# Binding the strand edges of a WYL domain protein

An exposed β-strand edge poses a double chemical problem. Its backbone needs precisely aligned hydrogen-bond partners to replace water, while the greasy and charged side chains around it each need compatible neighbors. Here such edges belong to a WYL domain-containing protein from Caudoviricetes, and the partner is a 93-residue minibinder.

Target, possibly one domain of the protein: MSKPAQYRVYAYTKRVAAQRPYIDTEIVHMQDLQVRRWWGWQTIDEEVVPTHVKISLGAFGDTGGWVSKFTKLGTFGRDGVFTLHPHVEAKLS

Starting binder: GFLGYRLDELVPRVLRGVRNVLANWPGPDYVRELRAENVRQDGNTISMDVRAPATGDRYRVEVDVEPRSSDRLTLDVRVIAESFRRVRDVRPQ

Co-folded model of the target and the binder:
């Protein structure tokens, strides 16, 4: 009998080619869904995590500044544990 | 321009934005104290170093200030963690 595969989400930064051709690189923040293999962790899916936010200021107060907690792979609660979306988890079986 | 806002009036709003970005990403503390250092302005760009004393994490922060009308402006706050690495446990569903 096989035991269940072990998964994790690994968050990191990487340098990538910039969107515009006259700027050479930029830093993006990544979340990788990884499965444990005998040789290490293998990335099986990934997404770019939002790294910026807009805040609007004016005479009647500030608006904006929110960032969604929902990403392609899943969500995490205030305890910091990551919960995969059901459709992502289904792909792992 | 900044529509009459001084740099020291903008920093608390920037830090609120940084905290909201980090709430999707980072460590376990969504209400983490953040401190801005080395704040400087270059035209419509504000840059600073932000650190979280509780975790020792440091972030480069860049802000583009965009006037929108005679009485509103937008801060586009970008958070950069060039060497950030975090692992998250995946909660079974």
């Amino acid at each position: 009998m096989s035991k269940p595969a072990q998964y994790r989400v690994y968050a990191y930064t990487k340098r990538v080619a910039a969107q515009r051709p006259y700027i050479d690189t930029e830093i993006v923040h990544m979340q990788d869904l990884q499965v444990r293999r005998w040789w290490g962790w293998q990335t099986i899916d990934e997404e770019v995590v939002p790294t910026h936010v807009k805040i609007s200021l004016g005479a009647f107060g500030d608006t904006g500044g929110w960032v969604s907690k929902f990403t392609k792979l899943g969500t995490f609660g205030r305890d910091g544990v990551f919960t995969l979306h059901p459709h992502v988890e289904a792909k792992l079986s | 321009g900044f529509l009459g806002y001084r740099l020291d009036e903008l920093v608390p709003r920037v830090l609120r934005g940084v905290r909201n970005v980090l709430a999707n990403w980072p460590g376990p503390d969504y209400v983490r104290e953040l401190r801005a250092e080395n704040v400087r302005q270059d035209g419509n760009t504000i840059s600073m170093d932000v650190r979280a004393p509780a975790t020792g994490d440091r972030y480069r922060v860049e802000v583009d200030v965009e006037p929108r009308s005679s009485d509103r402006l937008t801060l586009d706050v970008r958070v950069i963690a060039e060497s950030f690495r975090r692992v998250r446990d995946v909660r079974p569903q």

All structures and effects on binding are computed, so they are plausible guesses rather than measurements.

The binder pairs one strand with target Thr51 to Leu57, and another strand and its tail with target Val9 to Thr13 and Phe82. A helix lies alongside. Each mutant is compared with the parent, the best design so far, and its replacements are kept only where stated.

## The helix and surrounding loops

What do R13K and E82I together do to the interaction with the target?

Result: They are predicted to loosen it. In the parent, helix residue Arg13 lies against target Leu57 and forms a salt bridge with target Asp62. Binder loop residue Glu82 touches target Ile27 and hydrogen-bonds through its backbone to target Thr13. The mutant cannot be placed reliably, and neither replacement can be blamed alone.

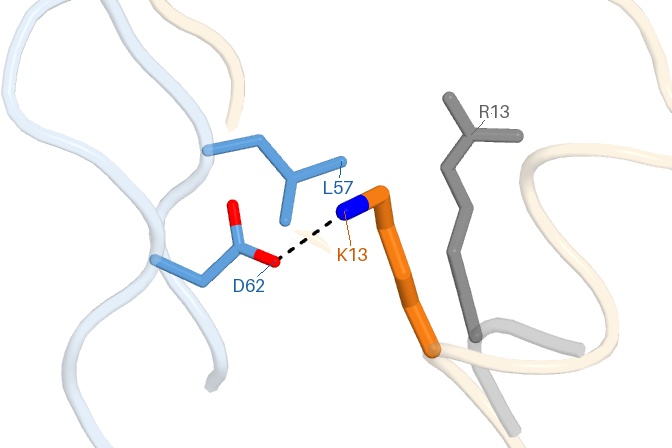
R13K beside target Leu57 and Asp62, with the old side chain gray, the new one orange and target residues blue. These views use one predicted model apiece and draw its polar contacts as dashes; the description keeps to bonds found in a majority of the models.

How would Y5I with V87D change the binder's engagement?

Result: Modelled engagement weakens. Binder Tyr5, in a loop, rests on target Leu57, and binder Val87, in a strand, on target Arg8 and Tyr10. Neither new residue keeps a steady contact, the binder shifts, and its helix loses hydrogen bonds to target Gly65 and Ser68. Lost packing at either position could be responsible.

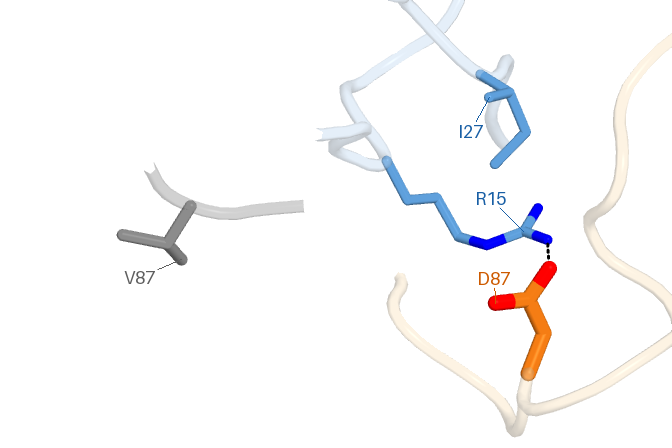
V87D with target Arg15 and Ile27, the parent laid onto the mutant's pose.

If you tried Y30R, what would you anticipate for binding?

Result: Essentially no predicted change. Neither side chain at this loop position holds a contact with the target, which probably explains the tolerance. Elsewhere, binder Arg78 gains a salt bridge with target Glu26, while binder Arg85 loses its hydrogen bond to target Tyr10.

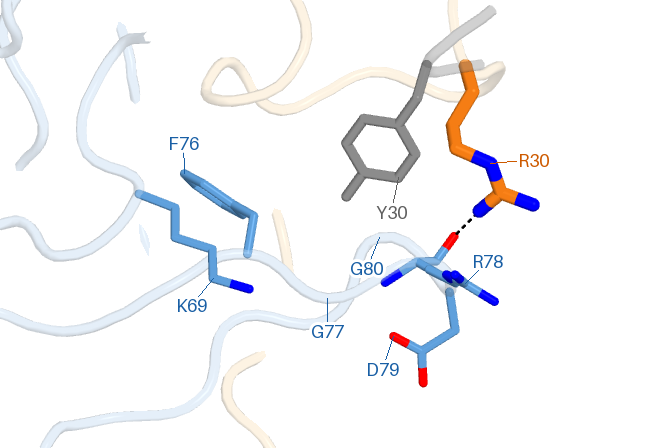
Y30R with target Lys69 and Phe76 through Gly80.

Which binds more tightly, the D71N mutant or the parent?

Result: The parent, by prediction. Binder Asp71, in a loop, only grazes target Leu57, Gly58 and Ala59, yet its neutral counterpart leaves the binder without a dependable pose. These contacts do not explain the loss.

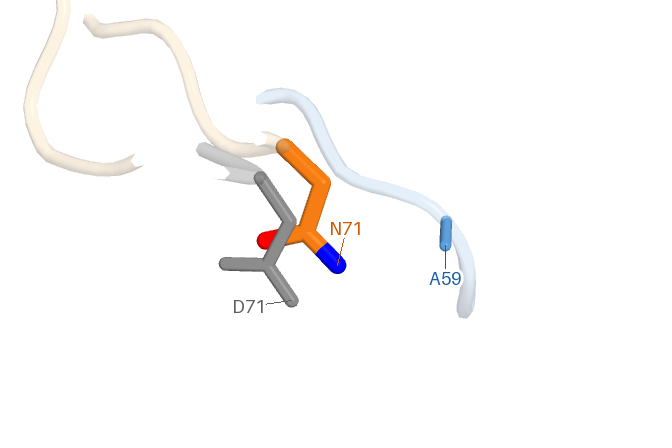
D71N near target Ala59, the mutant laid onto the parent's pose.

Is the R16E mutant a weaker or stronger partner?

Result: Apparently neither, as modelled. Reversing this helix charge removes a salt bridge with target Asp62, but the glutamate settles against target Trp66. Hydrogen bonds are both gained and lost elsewhere, so the changes may cancel.

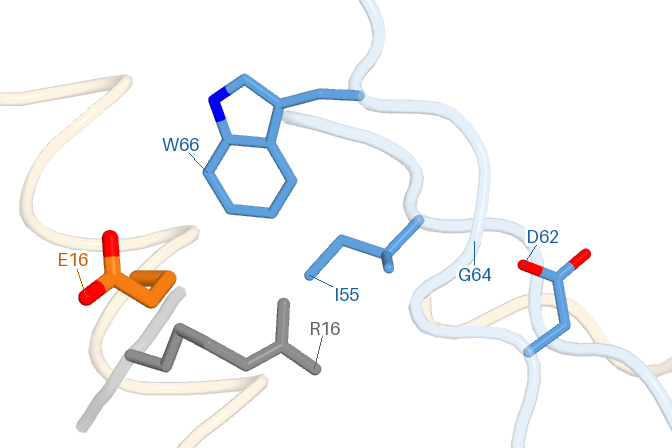
R16E with target Ile55, Asp62, Gly64 and Trp66.

## The paired strands and their flanks

Would F84S make the binder worse or better at binding?

Result: Worse, the prediction says. The parent's strand residue Phe84 covers target Ala11 and Thr13 and pairs with the latter's backbone. The mutant's placement is uncertain. Serine could make the same backbone bond, so the missing ring may matter for packing or for supporting the strand.

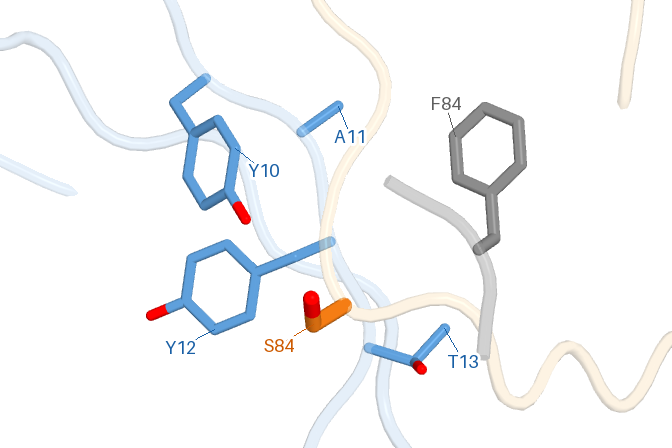
F84S with target Tyr10 through Thr13, the mutant laid onto the parent's pose.

What do V79S and E82D do to the interaction?

Result: They loosen the computed interaction. Binder Val79 pairs with the backbone of target Thr51, and binder Glu82 reaches target Ile27. No reliable complex emerges for the mutant. Serine favors strands less than valine does, and aspartate is shorter than glutamate, so either could contribute.

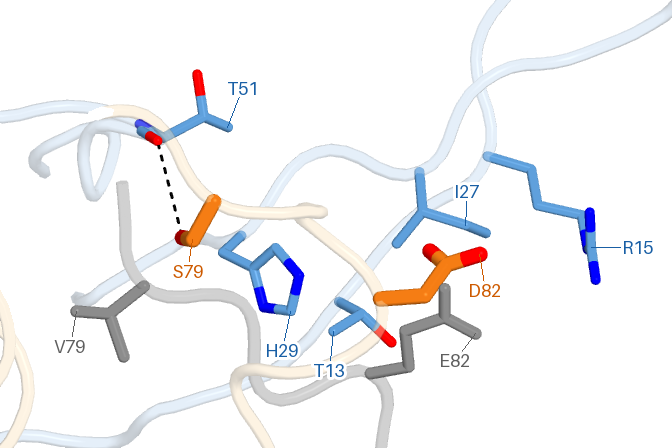
E82D and V79S with target Thr13, Arg15, Ile27, His29 and Thr51.

How would R88L change engagement with the target?

Result: It strengthens predicted engagement. At the start of the binder's tail, leucine keeps arginine's backbone bond to target Val9 and adds packing against target Val9, Gly80 and Phe82. This largely nonpolar patch seems to suit a compact hydrocarbon better than a long, charged side chain. R88L is carried forward.

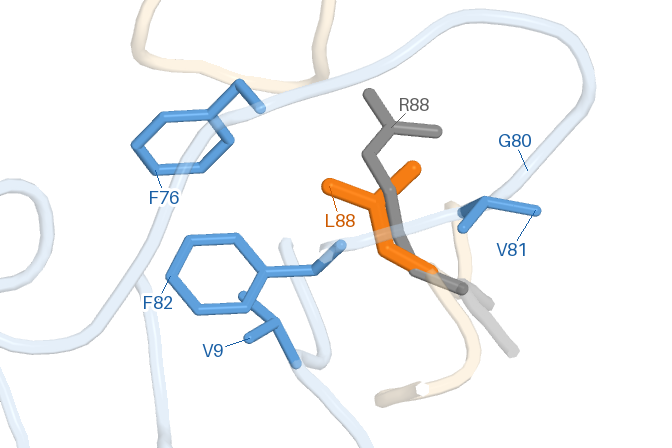
R88L with target Val9, Phe76, Gly80, Val81 and Phe82.

What would you anticipate from P28V with R85G?

Result: A large decline in predicted binding. Binder loop residue Pro28 only brushes target Phe76, while binder Arg85 hydrogen-bonds to target Tyr10. The mutant has no trustworthy pose. Glycine may slacken the strand, and losing proline may loosen the loop, but their effects cannot be separated.

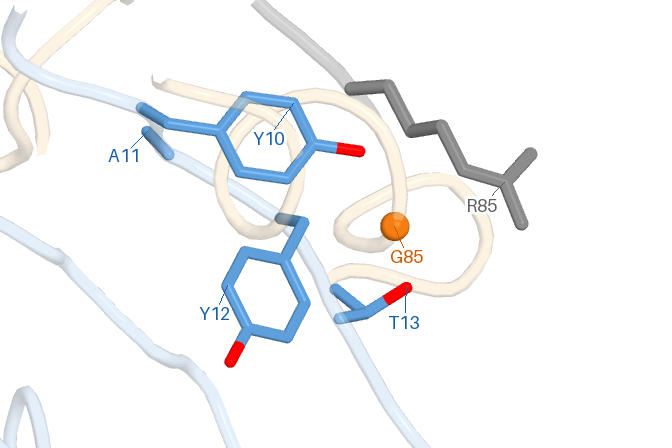
R85G with target Tyr10 through Thr13, the mutant laid onto the parent's pose.

Which binds more tightly, the parent or the mutant with L75Y and R86L?

Result: The parent, by a wide computed margin. Binder Leu75 pairs with the backbone of target Ile55 and leans on target Leu57, while binder Arg86 pairs with target Ala11. With both strands altered, placement becomes unreliable. Tyrosine may be too bulky here, though R86L could also be responsible.

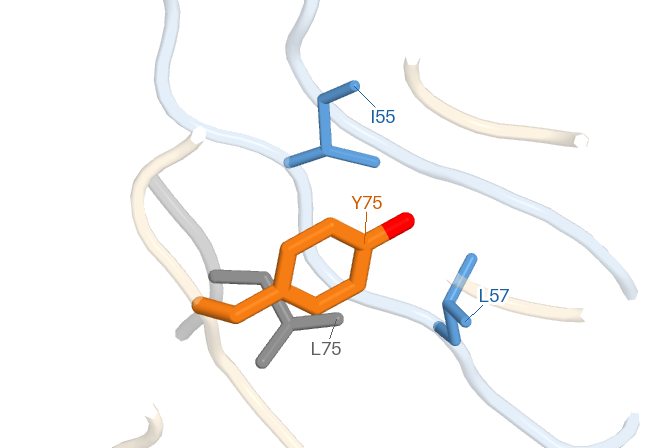
L75Y with target Ile55 and Leu57.

## The tail and the strands leading to it

Is the D89R mutant a weaker or stronger partner?

Result: Far weaker, it appears from the prediction. The parent's tail residue Asp89 makes backbone bonds to target Gly80 and Phe82. Arginine yields no convincing complex. Its opposite charge or greater length may interfere, although backbone contacts alone cannot show how.

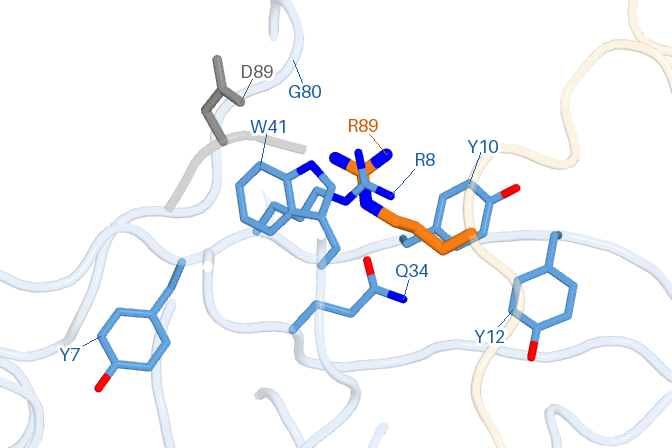
D89R laid onto the parent's pose, with target Tyr7, Arg8, Tyr10, Tyr12, Gln34, Trp41 and Gly80.

Hypothetically, would R86H make binding worse or better?

Result: Worse, as computed. Histidine keeps the strand's backbone bond to target Ala11. Elsewhere, binder Asn24 gains contact with target Lys69, and binder Asp29 loses contact with target Arg78. This exchange offers no clear explanation.

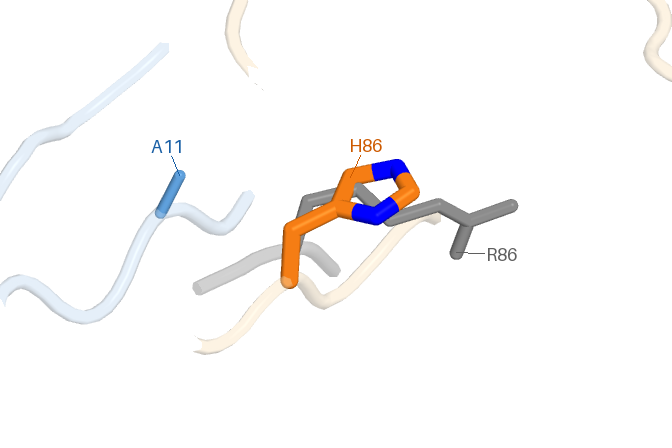
R86H beside target Ala11.

What does D76W do to the interaction?

Result: It is expected to loosen it greatly. The parent's strand residue Asp76 lies against target Lys54, and the mutant cannot be positioned with confidence. A small acid plausibly suits that positive neighbor better than a bulky indole does.

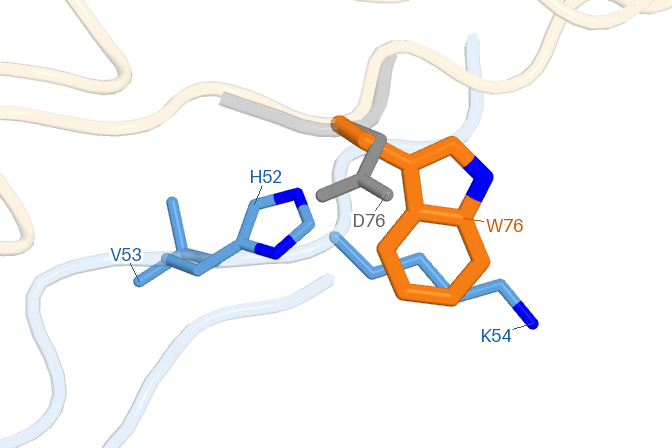
D76W with target His52, Val53 and Lys54.

How would V79R change engagement?

Result: It weakens modelled engagement. Valine's backbone bond to target Thr51 gives way to a glancing contact, and binder Arg13 loses its salt bridge with target Asp62, despite new packing elsewhere. A β-branched residue may hold this strand end in register, which would also fit the mutant containing V79S.

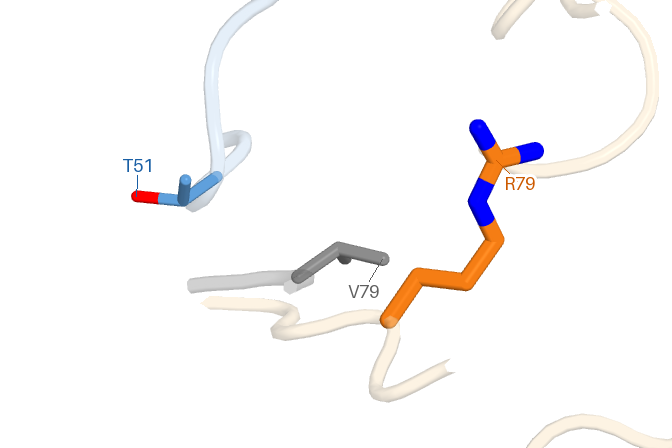
V79R beside target Thr51.

If you tried D89G, what outcome would you anticipate?

Result: A decline in predicted binding. The backbone bonds to target Gly80 and Phe82 disappear, leaving glycine to skim the surface, and binder Leu88 loses contact with target Gly80. Added flexibility, lost charge or both may unsettle the tail.

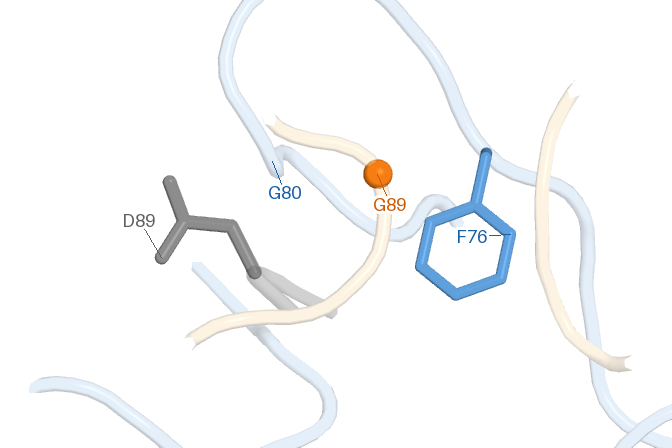
D89G with target Phe76 and Gly80, the parent laid onto the mutant's pose.

Compare the D89E mutant with the parent: which binds more tightly?

Result: The mutant is predicted to. Glutamate keeps the backbone bond to target Phe82, although both it and binder Leu88 lose their contacts with target Gly80. The contacts do not explain the gain, but alongside arginine and glycine it suggests that this position prefers an acid. D89E is carried forward.

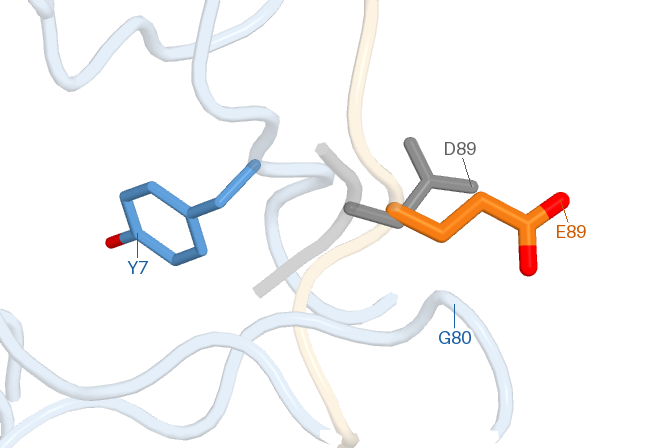
D89E with target Tyr7 and Gly80.

## The helix face

Is the mutant with N20E and P26I a weaker or stronger partner?

Result: Stronger, it appears from the model. Binder Asn20 hydrogen-bonds to the backbone of target Gly65. Glutamate instead bonds to the backbone of target Val67, nestles against target Trp66 and Val67, and forms a salt bridge with target Lys69. Binder Pro26 rests on target Ala11, which isoleucine hardly reaches, while binder Trp25 moves from target Pro50 and Thr51 onto target Ala11, Tyr12 and Thr13. The charge pair and the resettled ring could both help, so neither replacement gets sole credit. Both are carried forward.

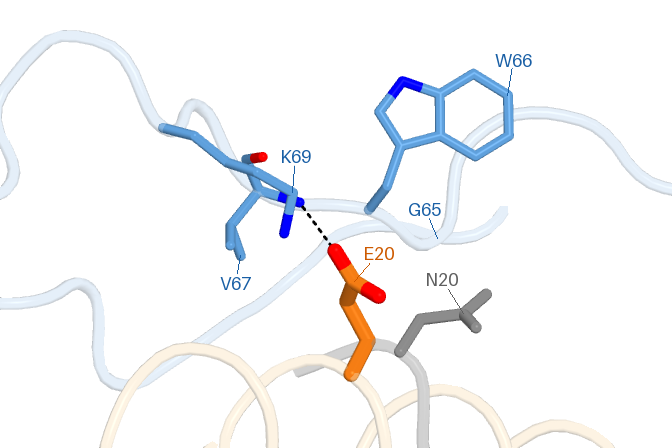
N20E with target Gly65, Trp66, Val67 and Lys69.

## The whole interface

The best design carries N20E, P26I, R88L and D89E. Its interface is modelled with confidence, and it is predicted to bind far better than the starting binder.

Final binder: GFLGYRLDELVPRVLRGVREVLANWIGPDYVRELRAENVRQDGNTISMDVRAPATGDRYRVEVDVEPRSSDRLTLDVRVIAESFRRVLEVRPQ

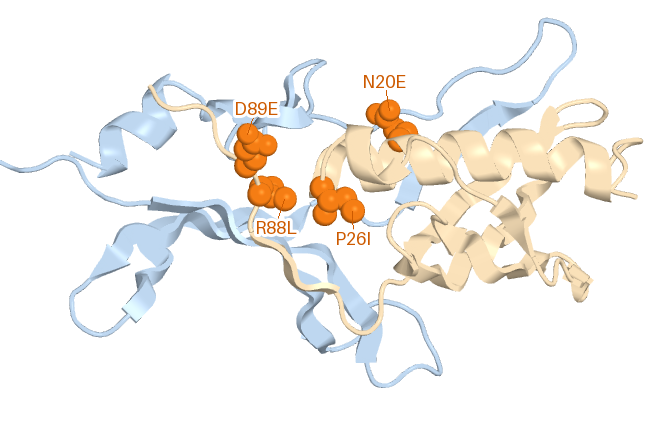
The final complex, with the target pale blue, the binder pale orange and side chains that differ from the start as orange spheres.

The predictions favor a binder that pairs its backbone along the target's strand edges: binder positions 73 to 79 with target Thr51 to Leu57, 84 to 88 with target Val9 to Thr13, and 89 and 91 with target Phe82. Along these stretches they favor keeping binder Asp76 beside target Lys54, the β-branched Val79 and the aromatic Phe84. In the tail they prefer nonpolar leucine at 88, facing target Val9, and an acid at 89, with glutamate ahead of aspartate.

On the binder's helix, the favored arrangement has Glu20 near target Lys69, tested only together with Ile26. It retains binder Arg13 against target Asp62 and spreads binder Trp25 over target Ala11 to Thr13. Binder positions 16 and 30 each tolerate the one replacement tried.

The predictions argue against giving the binder tryptophan at 76, arginine at 79, serine at 84, or arginine or glycine at 89. They also favor leaving binder Asp71 and Arg86 alone, a reminder that a side chain can matter even when it makes little contact with the target.